# Designing a minibinder against ComFB

The target is the competence protein ComFB from Gemmatimonadota.

Target sequence: MKNVIELIVVQEYERLLPAVSDFCGCDLCREDVLVYALNRLTPQYVTQPTGEILTGVAMQGDQAHADVAVVLLDGFRRVRANPRPGHESRK

Starting binder sequence: GSQQEEEARRRLTELIIEKFERFEKTAKKALKRAKKKGASKKKIKKVKKFYKNFSKFTKKQKKRFKKNPATLEEAEKDLRFFKSFRKIIQ

This is the structural model for those sequences.
């Protein structure tokens, strides 16, 4: 069983990362943004896909990416404004 | 801002417009399916009005951000507004 939201969050984080100026991008900041987003999204689980399920998952993926993007952008803003102490040392 | 900030804002704009355009495509398909399945005239009219309004929204944001690429805050606001459109189709 896979949590579709976790897969989408990581994918969207990587896509958005270069589009967010002045963001550290270190492991601590990454973790904080991902955790922020995951805690604000409802987990969605999917069984192994079949032909019909694959079509439905693709359509859900399109809509879910926008929902995830909203929460990630908020997370990027918050973490950029108040990064975890010591995040610079992980460079 | 800096040139690095402007480039990041241009990339952000491209990403959010891509999401709007993908959803516009999905809405158009939903309208075609509703017509083909013989959905009620009331439902078809509602979906058609939604598609038209969303298409206008997308065009407006593309024009707005061509002059001044989206900030992080502006992108979040647009995506939150975009999120509310999803409920109408369901």
């Amino acid at each position: 069983m896979k949590n579709v939201i976790e897969l989408i969050v990581v994918q969207e984080y990587e896509r958005l990362l270069p589009a967010v100026s002045d963001f550290c991008g270190c492991d601590l900041c990454r973790e904080d943004v991902l955790v922020y987003a995951l805690n604000r999204l409802t987990p969605q689980y999917v069984t192994q896909p079949t032909g019909e399920i694959l079509t439905g998952v693709a359509m859900q993926g399109d809509q879910a990416h926008a929902d995830v993007a909203v929460v990630l952008l908020d997370g990027f803003r918050r973490v950029r404004a108040n990064p975890r102490p010591g995040h610079e040392s992980r460079k | 801002g800096s040139q690095q900030e402007e480039e990041a804002r241009r990339r952000l704009t491209e990403l959010i417009i891509e999401k709007f355009e993908r959803f516009e495509k999905t809405a158009k398909k939903a309208l075609k399916r509703a017509k083909k399945k013989g959905a009620s005239k009331k439902k078809i009219k509602k979906v058609k009005k939604f598609y038209k309004n969303f298409s206008k929204f997308t065009k407006k944001q593309k024009k707005r951000f061509k002059k001044n690429p989206a900030t992080l805050e502006e992108a979040e606001k647009d995506l939150r507004f975009f999120k509310s459109f999803r409920k109408i189709i369901q």

Every structure and binding effect described here comes from prediction, and none from measurement.

## Ala8 to Leu

We begin with Ala8 to Leu in the binder's first helix, and the predicted effect is strongly negative. Alanine rests against the target's Ala19 and Ser21, whereas the leucine design finds no reliable placement. Probably the fit leaves no room for a larger side chain. The starting binder remains our template, the best design so far.

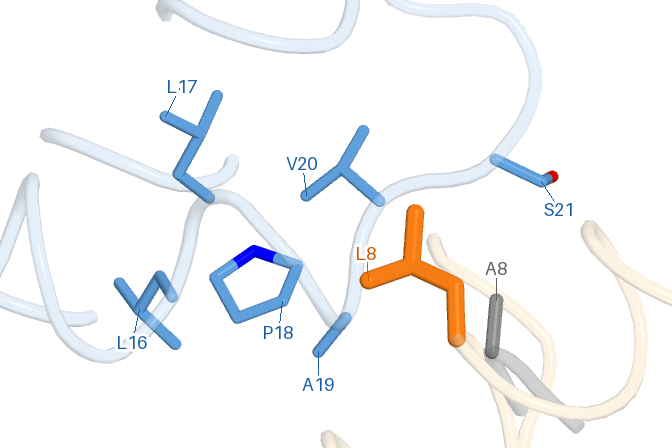
Ala8 to Leu near target Ala19 and Ser21, designs superimposed, with the old side chain gray, the new one orange and target residues blue. Throughout, dashed lines are the polar contacts of just the one model drawn; the description keeps to bonds found in a majority of the models.

## Ala30 to Phe

With Ala30 to Phe, farther along that helix, the modelled interaction gets stronger. Alanine makes no consistent contact, but the ring reaches the target's Thr55, Gly56 and Met59, and the binder's Ile89 now meets Met59 too. Covering that greasy methionine plausibly helps. This design becomes the template.

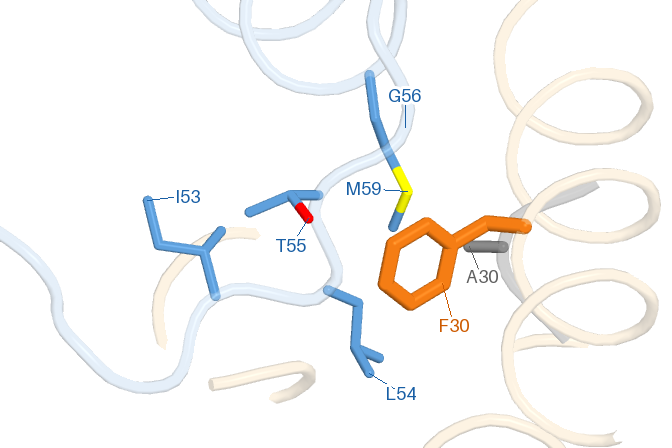
Ala30 to Phe near target Thr55, Gly56 and Met59, designs superimposed.

## Arg86 to Phe

Arg86 to Phe, in the third helix, has a positive predicted effect. Arginine touches the target's Gln63 and forms a salt bridge with Asp67; phenylalanine gives up the bridge and lies against Met59, Asp62 and Gln63. Meanwhile, the binder's Arg22 trades a salt bridge with target Asp62 for a hydrogen bond to the backbone of target Thr55. Burying more surface seems to outweigh the lost charge pairs, and we carry Phe86 forward.

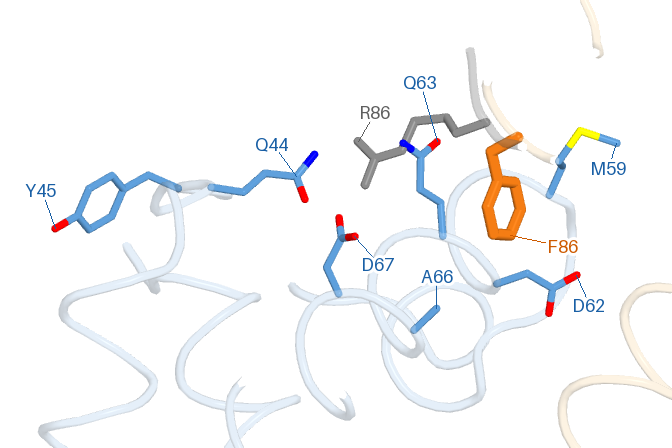
Arg86 to Phe with target Met59, Asp62, Gln63 and Asp67.

## Glu76 to Lys

When we substitute Glu76 to Lys, the modelled interaction gets much weaker. This third-helix glutamate bridges to the target's Arg77 while sitting close to the like-charged Asp74. Lysine might suit Asp74, yet the design has no dependable binding position, which suggests that pairing with Arg77 matters more. We keep the glutamate.

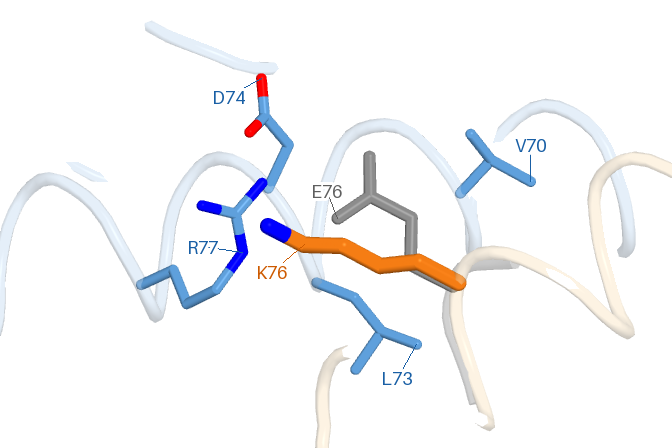
Glu76 to Lys near target Asp74 and Arg77, designs superimposed.

## Glu76 to Gln

For Glu76 to Gln, the predicted effect is negative. Glutamine still touches the target's Leu73 and hydrogen bonds to Arg77 and the Val70 backbone, but the salt bridge goes, as does the bond from binder Arg22 to target Thr55. Neutral is less costly than positive, so the charge itself appears valuable. The template stands.

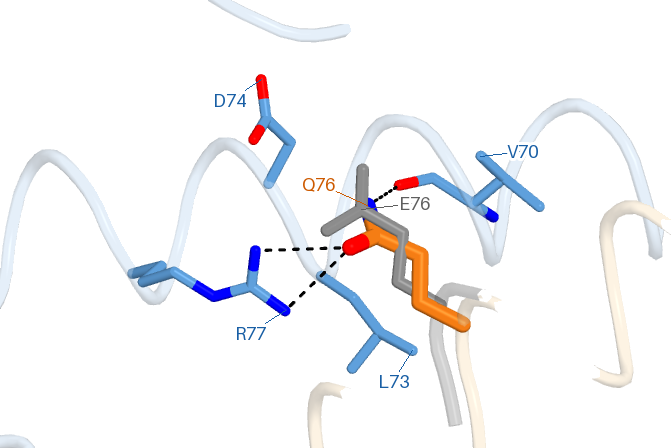
Glu76 to Gln with target Val70, Leu73 and Arg77.

## Phe30 to His

Phe30 to His leaves the modelled interaction essentially unchanged. Both rings lie against the target's Met59, so a flat side chain with enough reach may be all this position needs. With nothing gained, Phe30 stays.

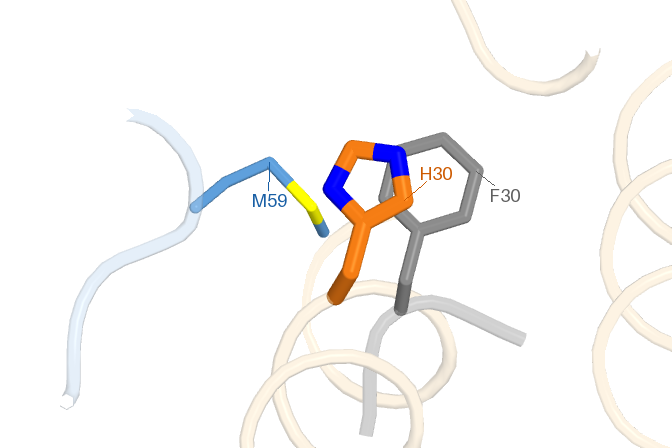
Phe30 to His beside target Met59.

## Leu15 to Val, Phe23 to Tyr, Leu72 to Ile and Lys83 to Ala

This design combines Leu15 to Val, Phe23 to Tyr, Leu72 to Ile and Lys83 to Ala, and the modelled interaction gets weaker. In the first helix, Val15 loses the target's Leu16, and Tyr23 exchanges target Met59 for Ala66. In the third, Ile72 adds target Leu73, while Ala83 gives up the salt bridge to target Asp67. The shorter side chains may be responsible, but we cannot separate the effects, and none of the substitutions is kept.

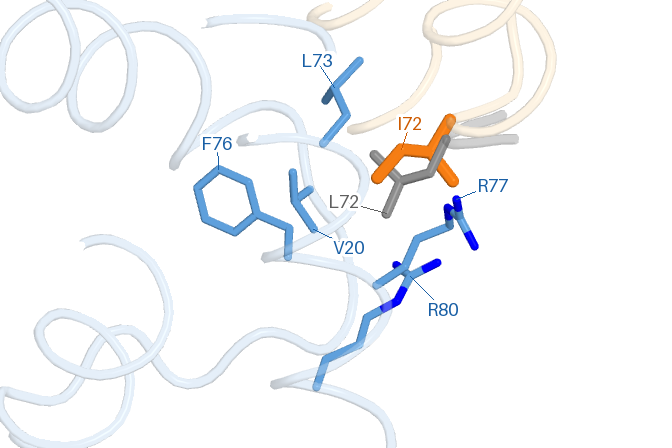
Leu72 to Ile with target Val20, Leu73 and Arg77.

## Leu15 to Lys

The predicted effect of Leu15 to Lys is negative. Leucine nestles against the target's Arg15 and Leu16; lysine loses that packing and brings a positive charge near the arginine. The binder shifts, and its Arg11 and Leu12 let go of target Ala19. Repulsion and lost hydrophobic contact are both likely costs, so Leu15 remains.

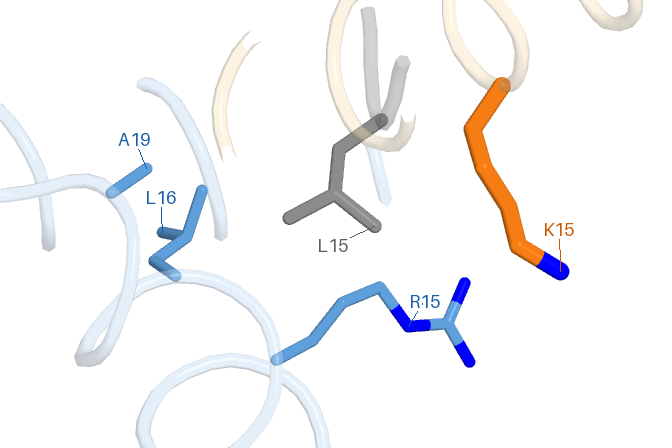
Leu15 to Lys with target Arg15, Leu16 and Ala19.

## Ser55 to Lys, Thr58 to Ile, Leu72 to Ile and Glu73 to Asp

Now take Ser55 to Lys, Thr58 to Ile, Leu72 to Ile and Glu73 to Asp together: the modelled interaction gets stronger. Binder positions 55 and 58, in the second helix, have no lasting target contact before or after. Ile72 keeps the target's Val20 and exchanges Arg77 for Leu73, while Asp73 forms a salt bridge with Arg77, which the glutamate only grazes. Binder Leu79 gains target Val70, though binder Phe86 loses target Met59.

The bridge and the hydrophobic fit are attractive explanations, but no substitution is tested alone. All four enter the template.

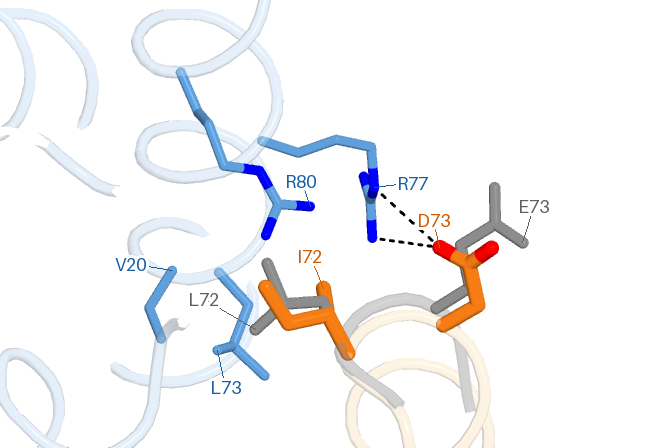
Leu72 to Ile and Glu73 to Asp with target Val20, Leu73 and Arg77.

## Leu15 to Lys, Glu18 to Lys, Lys19 to Asn and Phe86 to Met

Combining Leu15 to Lys, Glu18 to Lys, Lys19 to Asn and Phe86 to Met has a large negative predicted effect. No credible complex emerges. The design puts lysines near the target's Arg15, removes the lysine that bridges to target Glu12, and takes the ring away from target Asp62 and Gln63. Lys15 is already unfavorable alone, and the others may add to the cost. We stay with the template.

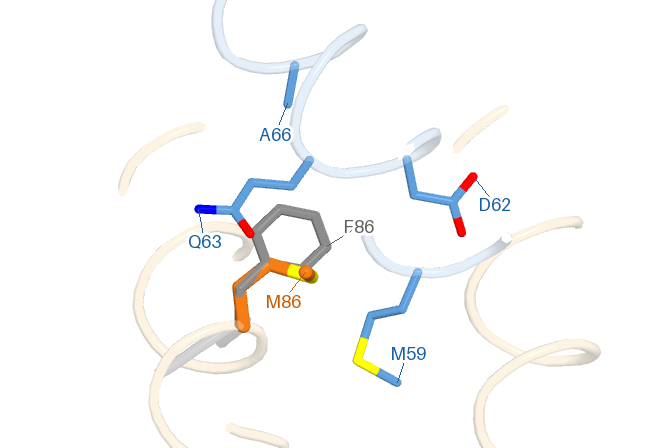
Phe86 to Met near target Met59, Asp62 and Gln63, designs superimposed.

## Ala27 to Thr

With Ala27 to Thr, the predicted effect is neutral. Neither side chain at this first-helix position engages the target consistently, which probably explains the indifference. Alanine stays.

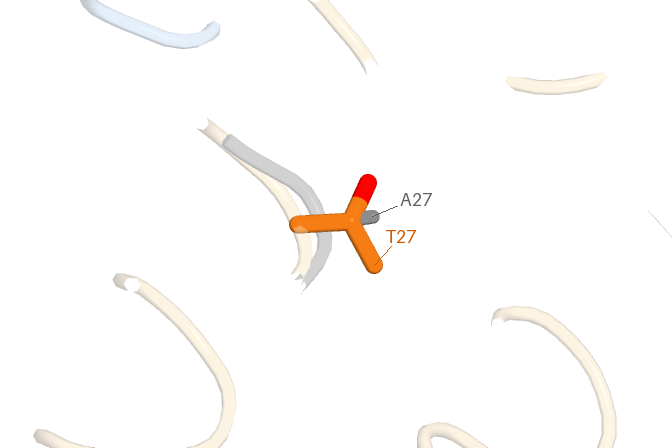
Ala27 to Thr, with no target residue close enough to draw.

## Glu5 to Tyr

The modelled interaction gets weaker with Glu5 to Tyr, near the binder's amino terminus. Glutamate rests on Ser21 in a target loop, and tyrosine only brushes it. Far away, binder Arg33 gains a hydrogen bond to target Thr55. These contacts do not fully explain the loss. We retain Glu5.

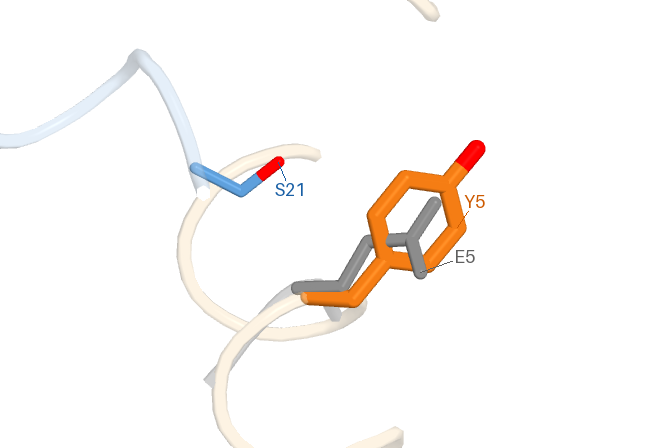
Glu5 to Tyr beside target Ser21.

## Leu79 to Trp

Leu79 to Trp makes the modelled interaction much weaker. This third-helix leucine fits against the target's Ala69 and Val70; tryptophan keeps only Ala69, although binder Phe86 regains target Met59. The big ring is probably too bulky to seat against these small side chains, and it is not adopted.

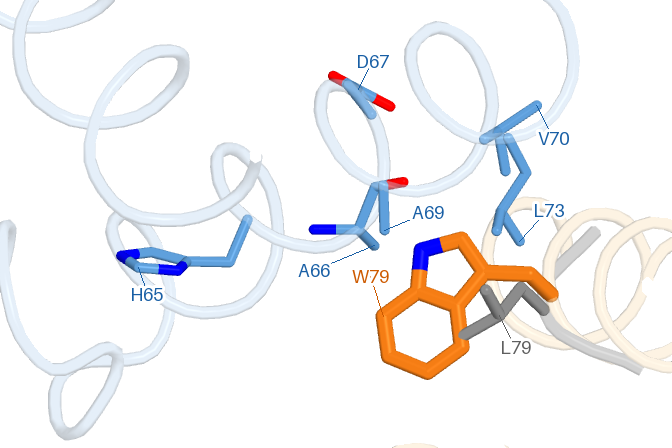
Leu79 to Trp with target Ala66, Ala69, Val70 and Leu73.

## Glu18 to Asn, Lys19 to Phe, Thr26 to Asn and Gln61 to Asn

For Glu18 to Asn, Lys19 to Phe, Thr26 to Asn and Gln61 to Asn together, the predicted effect is negative. Asn18 loses a faint contact with the target's Arg15. Phe19 gives up the salt bridge to target Glu12 and leans on His65 and Ala66. Asn26 keeps the hydrogen bond to target Asp62 and adds one to the Gly56 backbone, but leaves Met59. Binder position 61 stays off the interface.

The lost bridge is one possible cause among several. The template is unchanged.

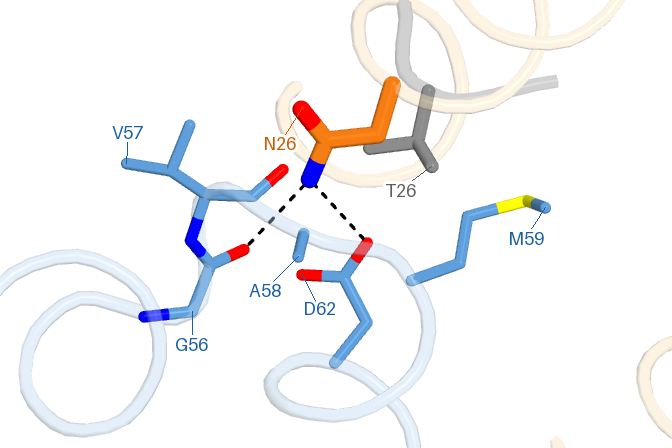
Thr26 to Asn with target Gly56, Ala58, Met59 and Asp62.

## Leu79 to Thr

With Leu79 to Thr, the predicted effect is sharply negative. Where leucine covers the target's Ala69 and Val70, the smaller, more polar threonine yields no trustworthy arrangement. Taken with tryptophan, this suggests that the site needs a hydrophobic group of about leucine's size. Leu79 stays.

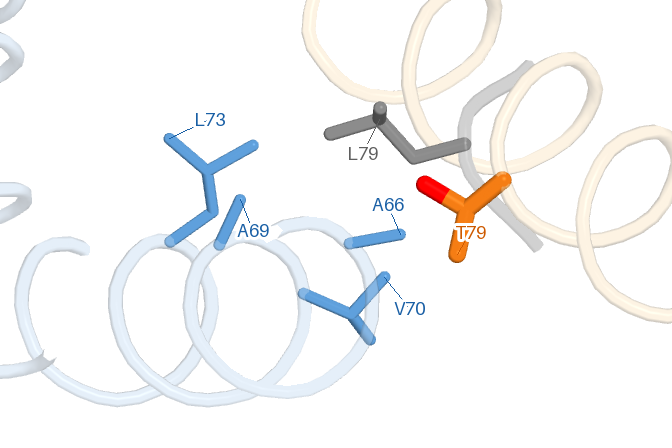
Leu79 to Thr near target Ala69 and Val70, designs superimposed.

## Arg80 to Lys

After Arg80 to Lys in the binder, the modelled interaction is about as strong as before. Both residues lean on the target's Val70, presumably through their similar hydrocarbon stems. We keep the arginine.

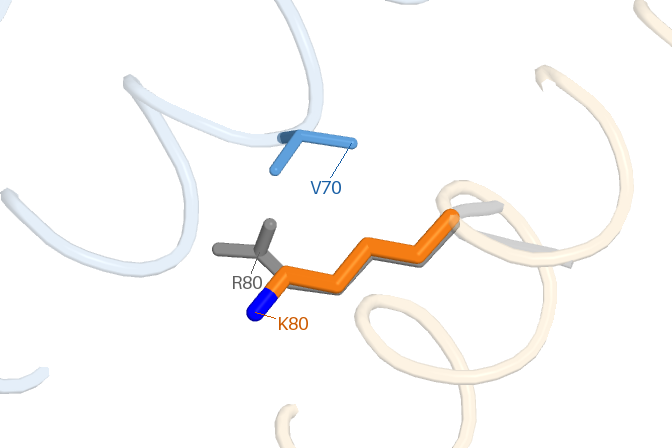
Arg80 to Lys beside target Val70.

## Glu18 to Tyr, Asp73 to Trp, Lys83 to Arg and Phe86 to Leu

This design carries Glu18 to Tyr, Asp73 to Trp, Lys83 to Arg and Phe86 to Leu, and the modelled interaction gets far weaker. Its placement is too uncertain to read new contacts. Trp73 cannot form the salt bridge to the target's Arg77, and Leu86 lacks the ring that lies on target Asp62 and Gln63, but the blame cannot be apportioned. Nothing is carried forward.

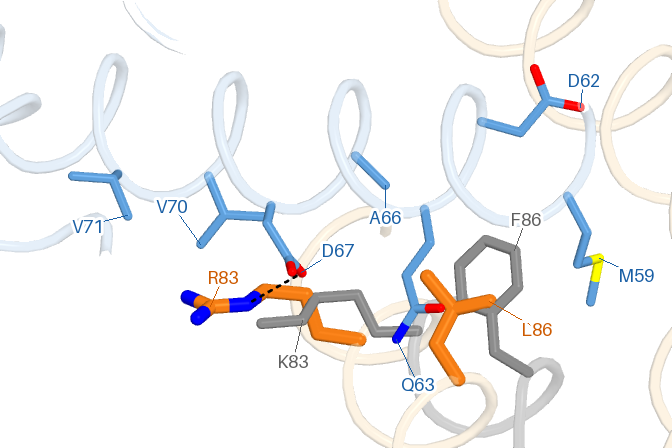
Lys83 to Arg and Phe86 to Leu with target Asp62, Gln63, Ala66 and Asp67.

## Glu5 to Gln, Leu15 to Lys, Ile72 to Leu and Asp73 to Ser

Glu5 to Gln, Leu15 to Lys, Ile72 to Leu and Asp73 to Ser together have a strongly negative predicted effect. The binder has no convincing position on the target. It carries the unfavorable Lys15 and lacks the aspartate that pairs with target Arg77, so both ends of that patch may suffer, though the individual contributions are unknown. The template stands.

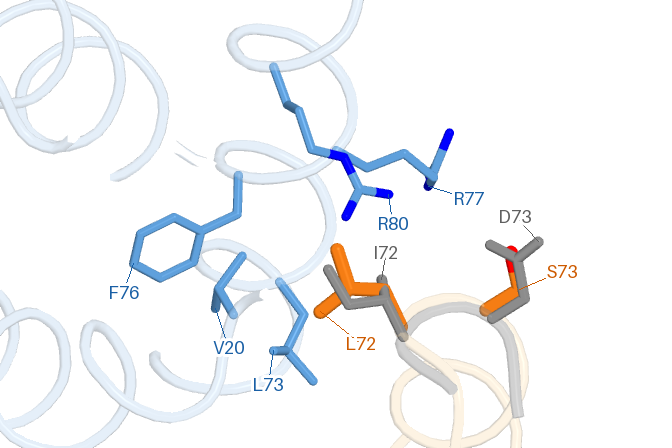
Ile72 to Leu and Asp73 to Ser with target Val20, Leu73 and Arg77.

## What the target asks of a binder

The best design overall carries Ala30 to Phe, Ser55 to Lys, Thr58 to Ile, Leu72 to Ile, Glu73 to Asp and Arg86 to Phe. Its modelled interaction is much stronger than the starting binder's, and its interface is predicted with confidence.

Final binder sequence: GSQQEEEARRRLTELIIEKFERFEKTAKKFLKRAKKKGASKKKIKKVKKFYKNFKKFIKKQKKRFKKNPATIDEAEKDLRFFKSFFKIIQ

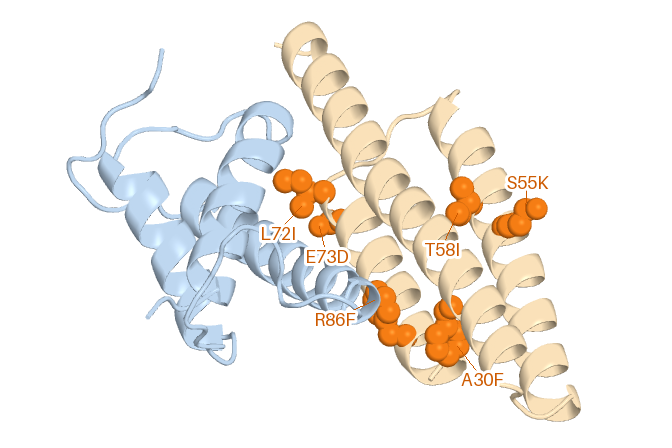
The final complex, with the target pale blue, the binder pale orange and side chains that differ from the start as orange spheres.

The binder's first and third helices carry the interface. The predictions favor a small residue at binder position 8 against target Ala19 and Ser21, leucine at 15 against target Leu16, and leucine at 79 against target Ala69 and Val70. They also favor rings at 30, beside target Met59, and at 86, over target Asp62 and Gln63.

Among the charges, binder Glu76 paired with target Arg77 has the clearest support. The binder's Asp73, Lys19 and Lys83 bridge to target Arg77, Glu12 and Asp67 respectively, and its Ile72 lies on target Val20 and Leu73. These look worth keeping, though they are tested only in combinations.

The predictions argue against extra bulk at binder positions 5, 8 and 79, a small polar residue at 79, and positive charge at 15 or 76, facing the target's arginines.